The target is a bacterial UBC core domain-containing protein.

Target sequence: MATPQEIRLIRLKNDHSEMVNLRGNIIQWKPIKGDPPYIEAYELTVKVKTIINSMPSYRDEHIISLELSEAYPNSPPLINMKTTPPPYHPNWYSNGNWCYGSWDVSESLGNHVIRMIRTLQFDLDITNPDSPANSDAKDWFVRKRSSNLFPCDSTTLPDPTKSKFTVQPKSKKKFQIE

Starting minibinder sequence: NNYDKPYSEMTREEKIEQLQDYLKDLEEALEELEEELRRSTDGRERRELKEAIELAKKMIAGVKRRIRALRAQ

Here is the predicted structure of the unmutated complex.
Amino acid sequence: MATPQEIRLIRLKNDHSEMVNLRGNIIQWKPIKGDPPYIEAYELTVKVKTIINSMPSYRDEHIISLELSEAYPNSPPLINMKTTPPPYHPNWYSNGNWCYGSWDVSESLGNHVIRMIRTLQFDLDITNPDSPANSDAKDWFVRKRSSNLFPCDSTTLPDPTKSKFTVQPKSKKKFQIE
Amino acid sequence: NNYDKPYSEMTREEKIEQLQDYLKDLEEALEELEEELRRSTDGRERRELKEAIELAKKMIAGVKRRIRALRAQ
Repeated sequence: MATPQEIRLIRLKNDHSEMVNLRGNIIQWKPIKGDPPYIEAYELTVKVKTIINSMPSYRDEHIISLELSEAYPNSPPLINMKTTPPPYHPNWYSNGNWCYGSWDVSESLGNHVIRMIRTLQFDLDITNPDSPANSDAKDWFVRKRSSNLFPCDSTTLPDPTKSKFTVQPKSKKKFQIE
Repeated sequence: NNYDKPYSEMTREEKIEQLQDYLKDLEEALEELEEELRRSTDGRERRELKEAIELAKKMIAGVKRRIRALRAQ
């Protein structure tokens, strides 16, 4: 009997639809495990600028693995930076894993991916130095946060996670919101 | 710039329709799970069905919240 499998298949199919919607100049991907629309692992190529050491040095192309385990969606997606070195970032572990905070099954896979990419961009609304995955990067970030070093990539992302009902846009995200 | 209406640029109505399709699939699966639970007599099978039902309920609640948030704009 595949009743838990049925819920997983419905989720995977919706996930695939969202991943297709995200494909473009910034996000490319290929399936690594499973067949469309029931893909269980993706390899992402993501083209945003991030910081990779304290000098700082920048990198603008990243290979990232995204694995949906057998326990998914009960367990979160597993996201790991394959391009070395990993981001030098308060919310990125030195082993390449992304610290996503908390997992809520209601967060769509597409939103989760966009939130990860915003983390790479050092989005000020998302970057959280208070619970760091990398203490050295957190200390560096706090010392330098007022400097002009952070990429704050102005490239518009697909943003399925932003609710139009939330906070009036007062940040430096998209100019048209201001 | 070549936009095919990625999700972030879809109209509110298009987003709601996509979520309603997903919601329909989840609700049908929940009904099937509840029917299977009513027929089941095996203890392990019943535990697995109950866990799947709780997961489906959480997912459905989340999708409904997303739809309500979009409608409130």

All structures and effects on binding described here are computed rather than measured.

The first mutant carries E48->A in helix 2 of the binder, where the glutamate only grazes target P4. It performs about as well as the starting design in silico. The binder shifts, and its Y22 loses contact with target R11, while alanine still brushes P4, suggesting that the glutamate contributes little. The starting sequence remains the working design.

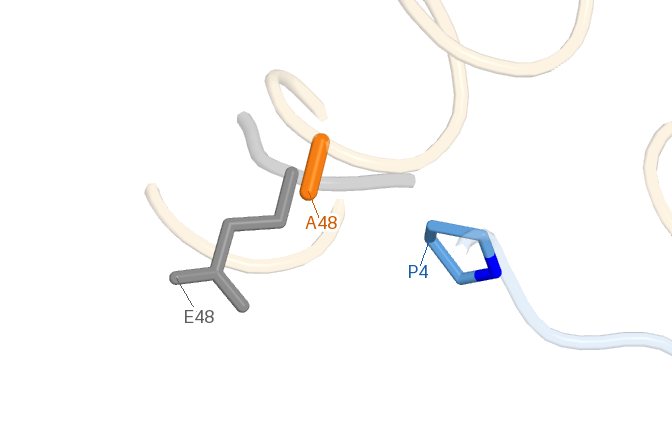
E48->A beside target P4, with the old side chain in gray, the new one in orange and the target in blue. In every panel, a dashed line is a polar contact in that particular model; only those that persist from model to model count as bonds in the text.

The next mutant combines D25->K in helix 1 with Q73->L at the binder's C-terminus. D25 rests against target I10, and Q73 has no stable partner. This mutant is expected to be a weaker binder and is set aside. Lysine keeps the I10 contact and leucine finds no lasting one, so the contacts do not explain the loss.

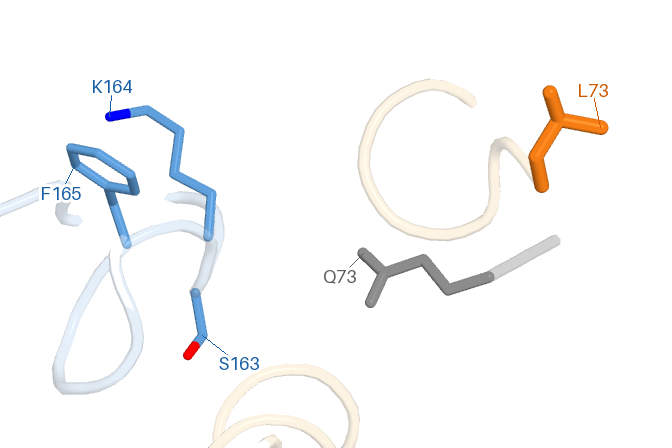
Q73->L with target S163, K164 and F165.

E36->H and L70->A are tested together. In helix 1, E36 lightly touches target M1, while L70 in helix 2 makes no regular contact. The predicted effect is positive, and this mutant becomes the working design. In an adjusted pose, H36 lies against M1 and hydrogen bonds to the backbone of target A2. A ring that can both pack and hydrogen bond plausibly suits the target's N-terminus, although a contribution from A70, which has no steady partner, cannot be excluded.

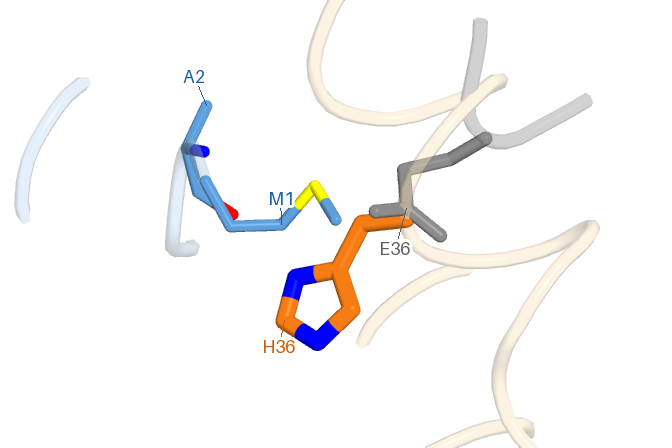
E36->H with target M1 and A2.

R66->G replaces a helix 2 arginine that forms a salt bridge with target E18. Predicted binding is essentially unchanged, and R66 is retained. The pose moves and glycine makes no lasting contact. The salt bridge thus appears dispensable, as ion pairs can be when water competes for both charges.

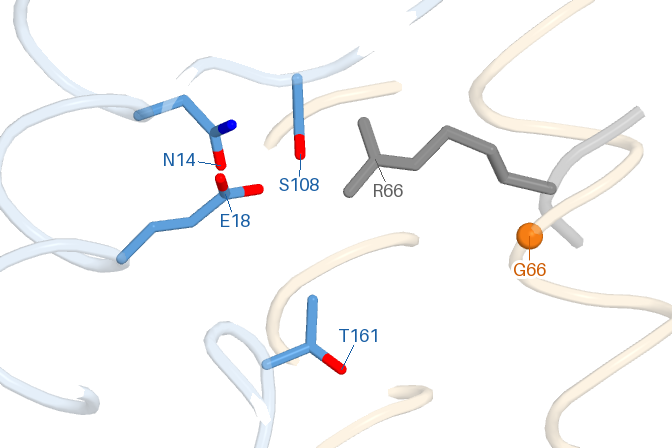
R66->G with target N14, E18, S108 and T161.

Another mutant pairs Y7->N, at a binder loop position with no consistent contact, with L26->E, at a helix 1 leucine lying against target I10. It underperforms badly in silico and is discarded. E26 still meets I10 and N7 grazes target K164 and V167, but the binder moves and its M59 loses target I7. A carboxylate against a hydrophobic side chain is a likely cost, though the loss of the tyrosine may also matter.

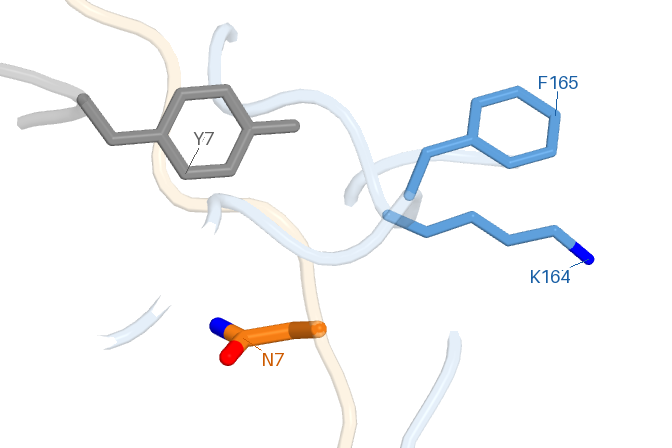
Y7->N with target K164 and F165, the old binder overlaid on the new pose.

E35->N alters a helix 1 residue without a steady partner, and the accompanying M59->F alters a helix 2 residue nestled against target I7, R11 and V105. The predicted effect is strongly negative, so neither is kept. N35 also lacks a partner. F59 retains the methionine's contacts and adds target P73 and S106, but binder R65 loses its hydrogen bond to S106. The rigid ring may crowd a site that accommodates flexible methionine, although it is not tested alone.

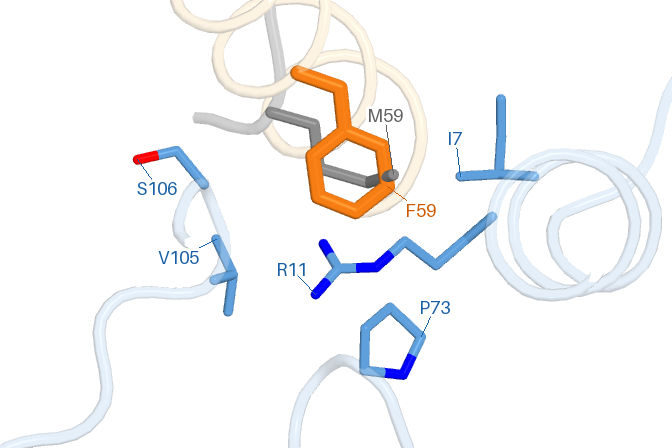
M59->F with target I7, R11, P73, V105 and S106.

N1->G is combined with L33->F. The binder's N1 has no stable contact, whereas L33 in helix 1 sits against target A2, T3 and I7. The mutant is expected to be a much weaker binder and is dropped. G1 remains unengaged, while F33 keeps the leucine's partners and also reaches target E6 in a shifted pose. Excess bulk at position 33 is a plausible, but unisolated, cause.

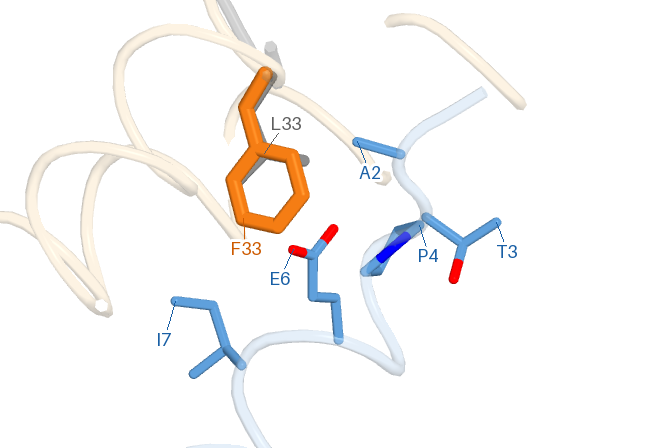
L33->F with target A2, T3, P4, E6 and I7.

The single change E32->G affects a helix 1 glutamate that contacts target A2 and lies near the like charge of target E6. The mutant outperforms the working design in silico and replaces it. Glycine only skims A2, and the binder resettles so that its L33 also meets target P4. Relief of charge repulsion, perhaps with room for a closer fit, probably outweighs glycine's usual cost to helix stability.

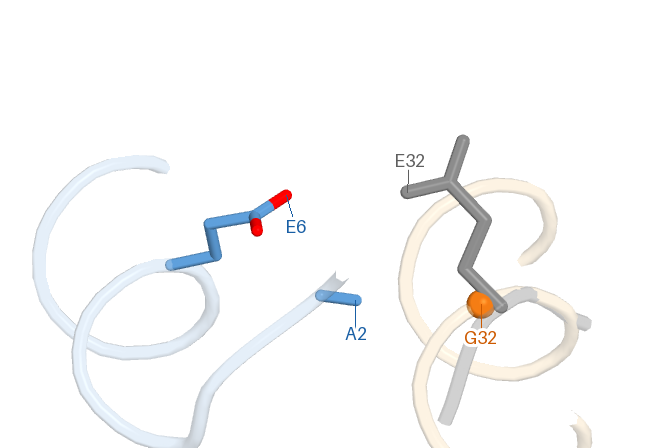
E32->G with target A2 and E6.

E9->Q, at a loop position with no regular contact, is paired with L55->A in helix 2, where leucine touches target I7, P73, N74 and V105. The predicted effect is neutral, and the working design stands. Q9 gains no partner and A55 merely brushes N74 and V105, while a shift brings binder E14 against target T166. Either that new contact compensates, or L55 matters less than its many neighbors suggest.

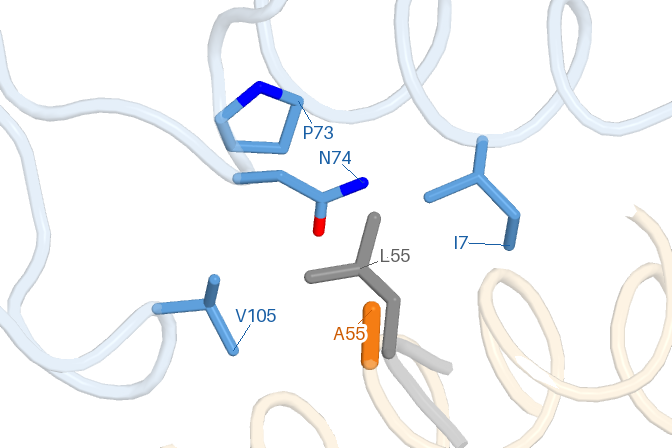
L55->A with target I7, P73, N74 and V105.

P6->T and R39->F come next. The binder's loop residue P6 has no steady contact, and R39 in helix 1 leans on target M1. In silico, this mutant is on a par with the working design, and it is not adopted. T6 finds no partner, and F39 makes only glancing contact with M1 after the pose moves. Close packing from position 39 therefore seems to add little.

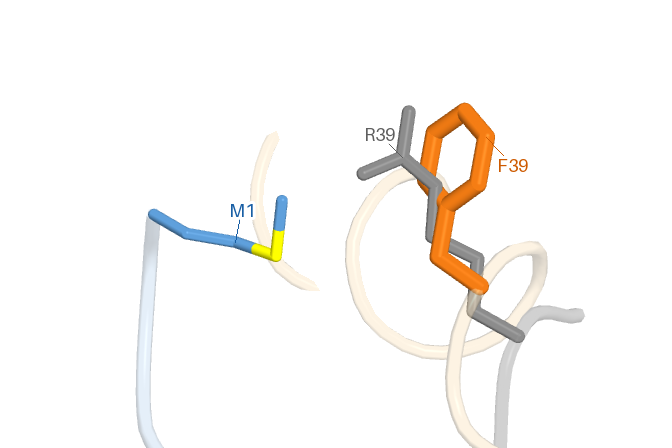
R39->F with target M1.

L33->V and M59->D alter both helices at once. L33 touches target A2, T3, P4 and I7, and M59 touches target I7, R11 and V105. A far weaker binder is expected, and both changes are rejected. V33 no longer reaches P4, and D59 forms a salt bridge with R11 but gives up I7 and V105. The binder also shifts, pulling its L55 away from target I7, P73 and V105. One ion pair apparently cannot replace this nonpolar packing, though the two changes' shares are unknown.

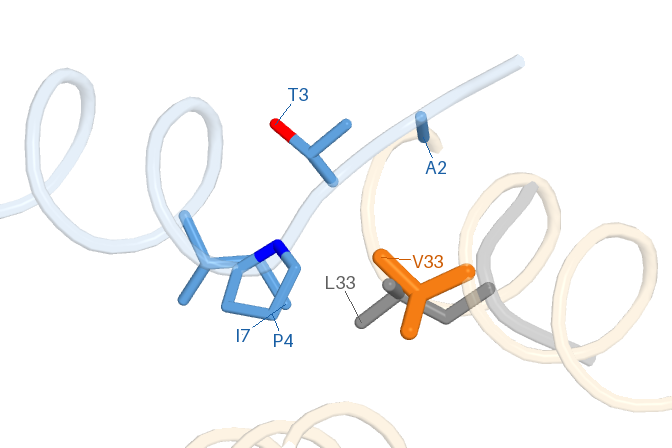
L33->V with target A2, T3, P4 and I7.

A further mutant carries N2->Y in the binder's N-terminal loop and Q18->N in helix 1. N2 has no stable partner, while Q18 hydrogen bonds to target S17 and N21. This pair has a positive predicted effect and enters the working design. Y2 lies against target K13 and S17, and the shorter N18 only grazes S17 and N21. In the new pose, the backbones of binder Y3, K5 and Y7 all hydrogen bond to target N21. Tyrosine may anchor the loop while asparagine makes room for it, but neither can be credited alone.

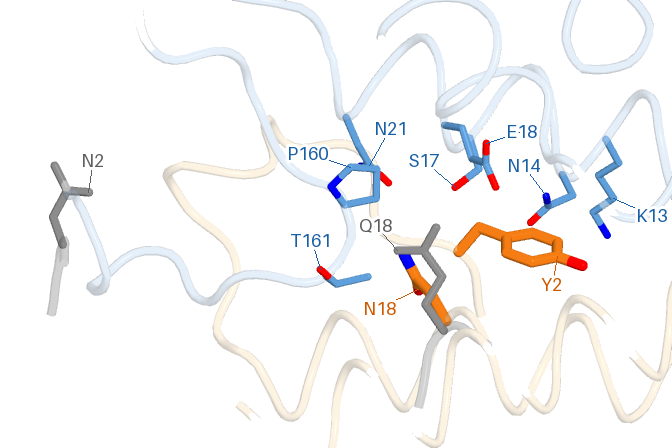
N2->Y and Q18->N with target K13, N14, S17, E18, N21, P160 and T161.

L55->K and R65->Y both fall in helix 2. L55 contacts target I7, P73, N74 and V105, and R65 hydrogen bonds to target S106. The mutant underperforms severely in silico and is abandoned. No reliable binding pose emerges, so new contacts cannot be assigned. Since alanine is tolerated at position 55, the loss of leucine alone is an unlikely explanation. A charge in that largely nonpolar patch, the replacement of R65, or both may be responsible.

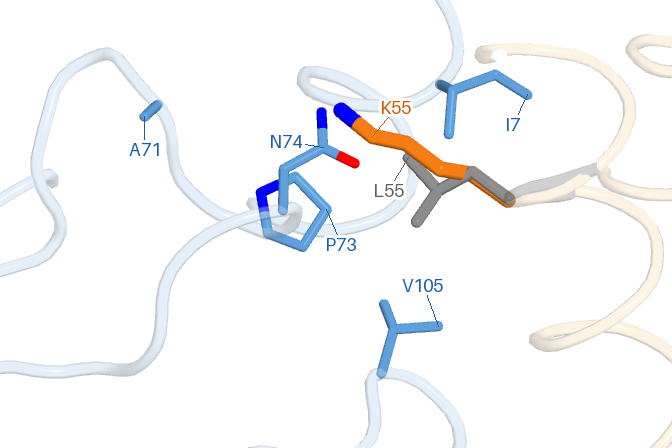
L55->K with target I7, A71, P73, N74 and V105, the mutant overlaid on the working design's pose.

G32->I is tested with Q73->W. Binder G32 skims target A2, and the terminal Q73 now rests on target K162. The predicted effect is large and negative, leaving the working design as it is. I32 presses against A2 and W73 keeps the K162 contact, but binder H36 loses its hydrogen bond to the A2 backbone. A branched side chain at 32 may displace the target's N-terminus, although tryptophan could share the blame.

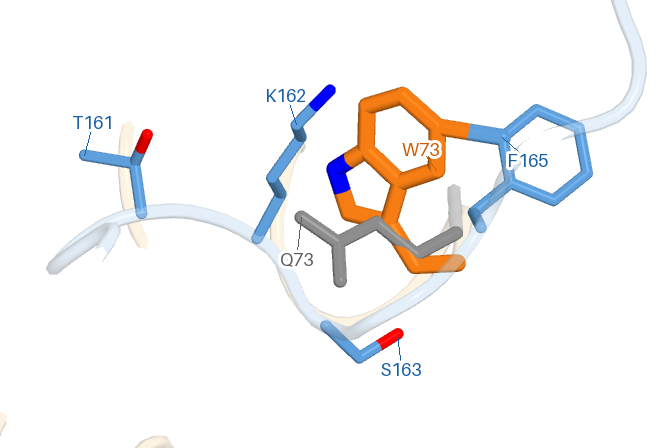
Q73->W with target T161, K162, S163 and F165.

D25->L, on its own, replaces the helix 1 aspartate that rests against target I10. The mutant is expected to bind about as well as the working design, which keeps D25. Leucine contacts I10 just as aspartate and lysine do, so added hydrophobicity here seems to bring no benefit.

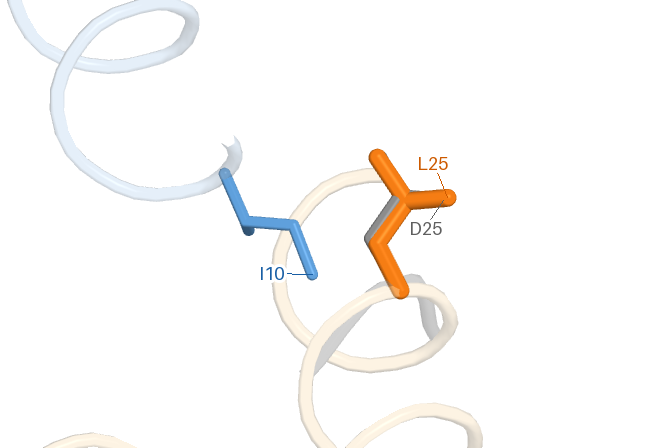
D25->L with target I10.

S8->W changes a serine in the binder's N-terminal loop that has no consistent contact. It makes no appreciable difference in silico and is not carried forward. Tryptophan settles against target L157 and P158, and binder Q73 gains a hydrogen bond to the backbone of target S163. These contacts with the target's C-terminal loop region may be too peripheral to matter.

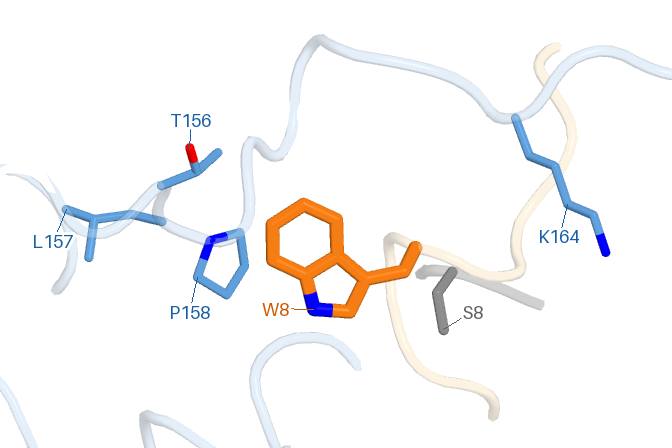
S8->W with target T156, L157, P158 and K164.

K15->L and L33->F are combined in helix 1, where K15 contacts target P160 and L33 contacts target A2, T3 and I7. This mutant is expected to be a much weaker binder and is not kept. L15 meets target K162 and S163 instead of P160, while F33 retains the leucine's partners. Elsewhere, binder Y3 loses its hydrogen bond to target N21, binder H36 loses target M1, and binder A56 loses target I7. Both mutants containing F33 fare poorly, which suggests the ring is too large, though each carries a second change.

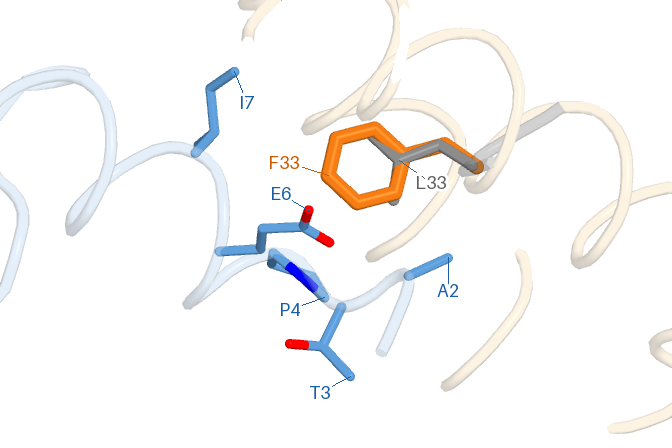
L33->F with target A2, T3, P4, E6 and I7.

The best design overall carries N2->Y, Q18->N, E32->G, E36->H and L70->A. It is expected to be a much stronger binder than the starting design, and its interface is modelled with confidence.

Final sequence: NYYDKPYSEMTREEKIENLQDYLKDLEEALEGLEEHLRRSTDGRERRELKEAIELAKKMIAGVKRRIRAARAQ

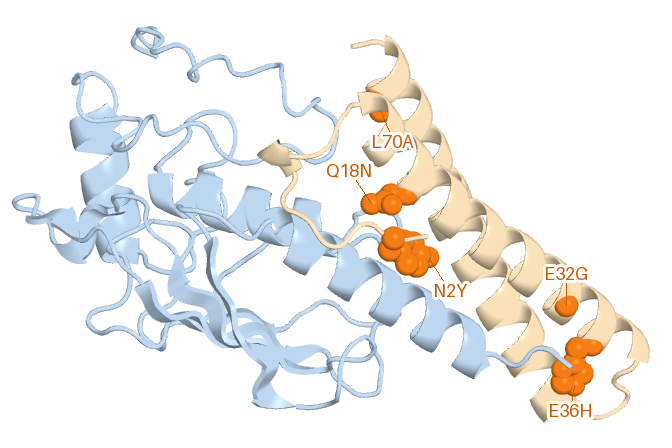
The final complex, with the target in pale blue, the binder in pale orange and side chains that differ from the start as orange spheres.

For this target, the predictions favor nonpolar side chains of moderate size along the helix bearing target I7 and I10 and beside target V105. Binder L26, L33 and M59 appear to carry this core, with Y22 alongside, although the evidence comes from paired changes. Position 55 tolerates leucine or alanine. Near the target's N-terminus, the predictions favor glycine at binder position 32, which avoids a negative charge near target E6, and histidine at 36, which packs and hydrogen bonds. Farther along the target helix, they favor Y2 together with N18, a pairing that lets the binder's loop backbone bond to target N21. Binder R65, which hydrogen bonds to target S106, is probably worth keeping.

The disfavored mutants suggest avoiding charges at binder positions 26, 55 and 59, aromatic rings at 33 and 59, valine at 33, and bulk at 32 or 73. The salt bridge to target E18 appears optional, and extra hydrophobic contact from binder position 8 or 25 brings no predicted gain.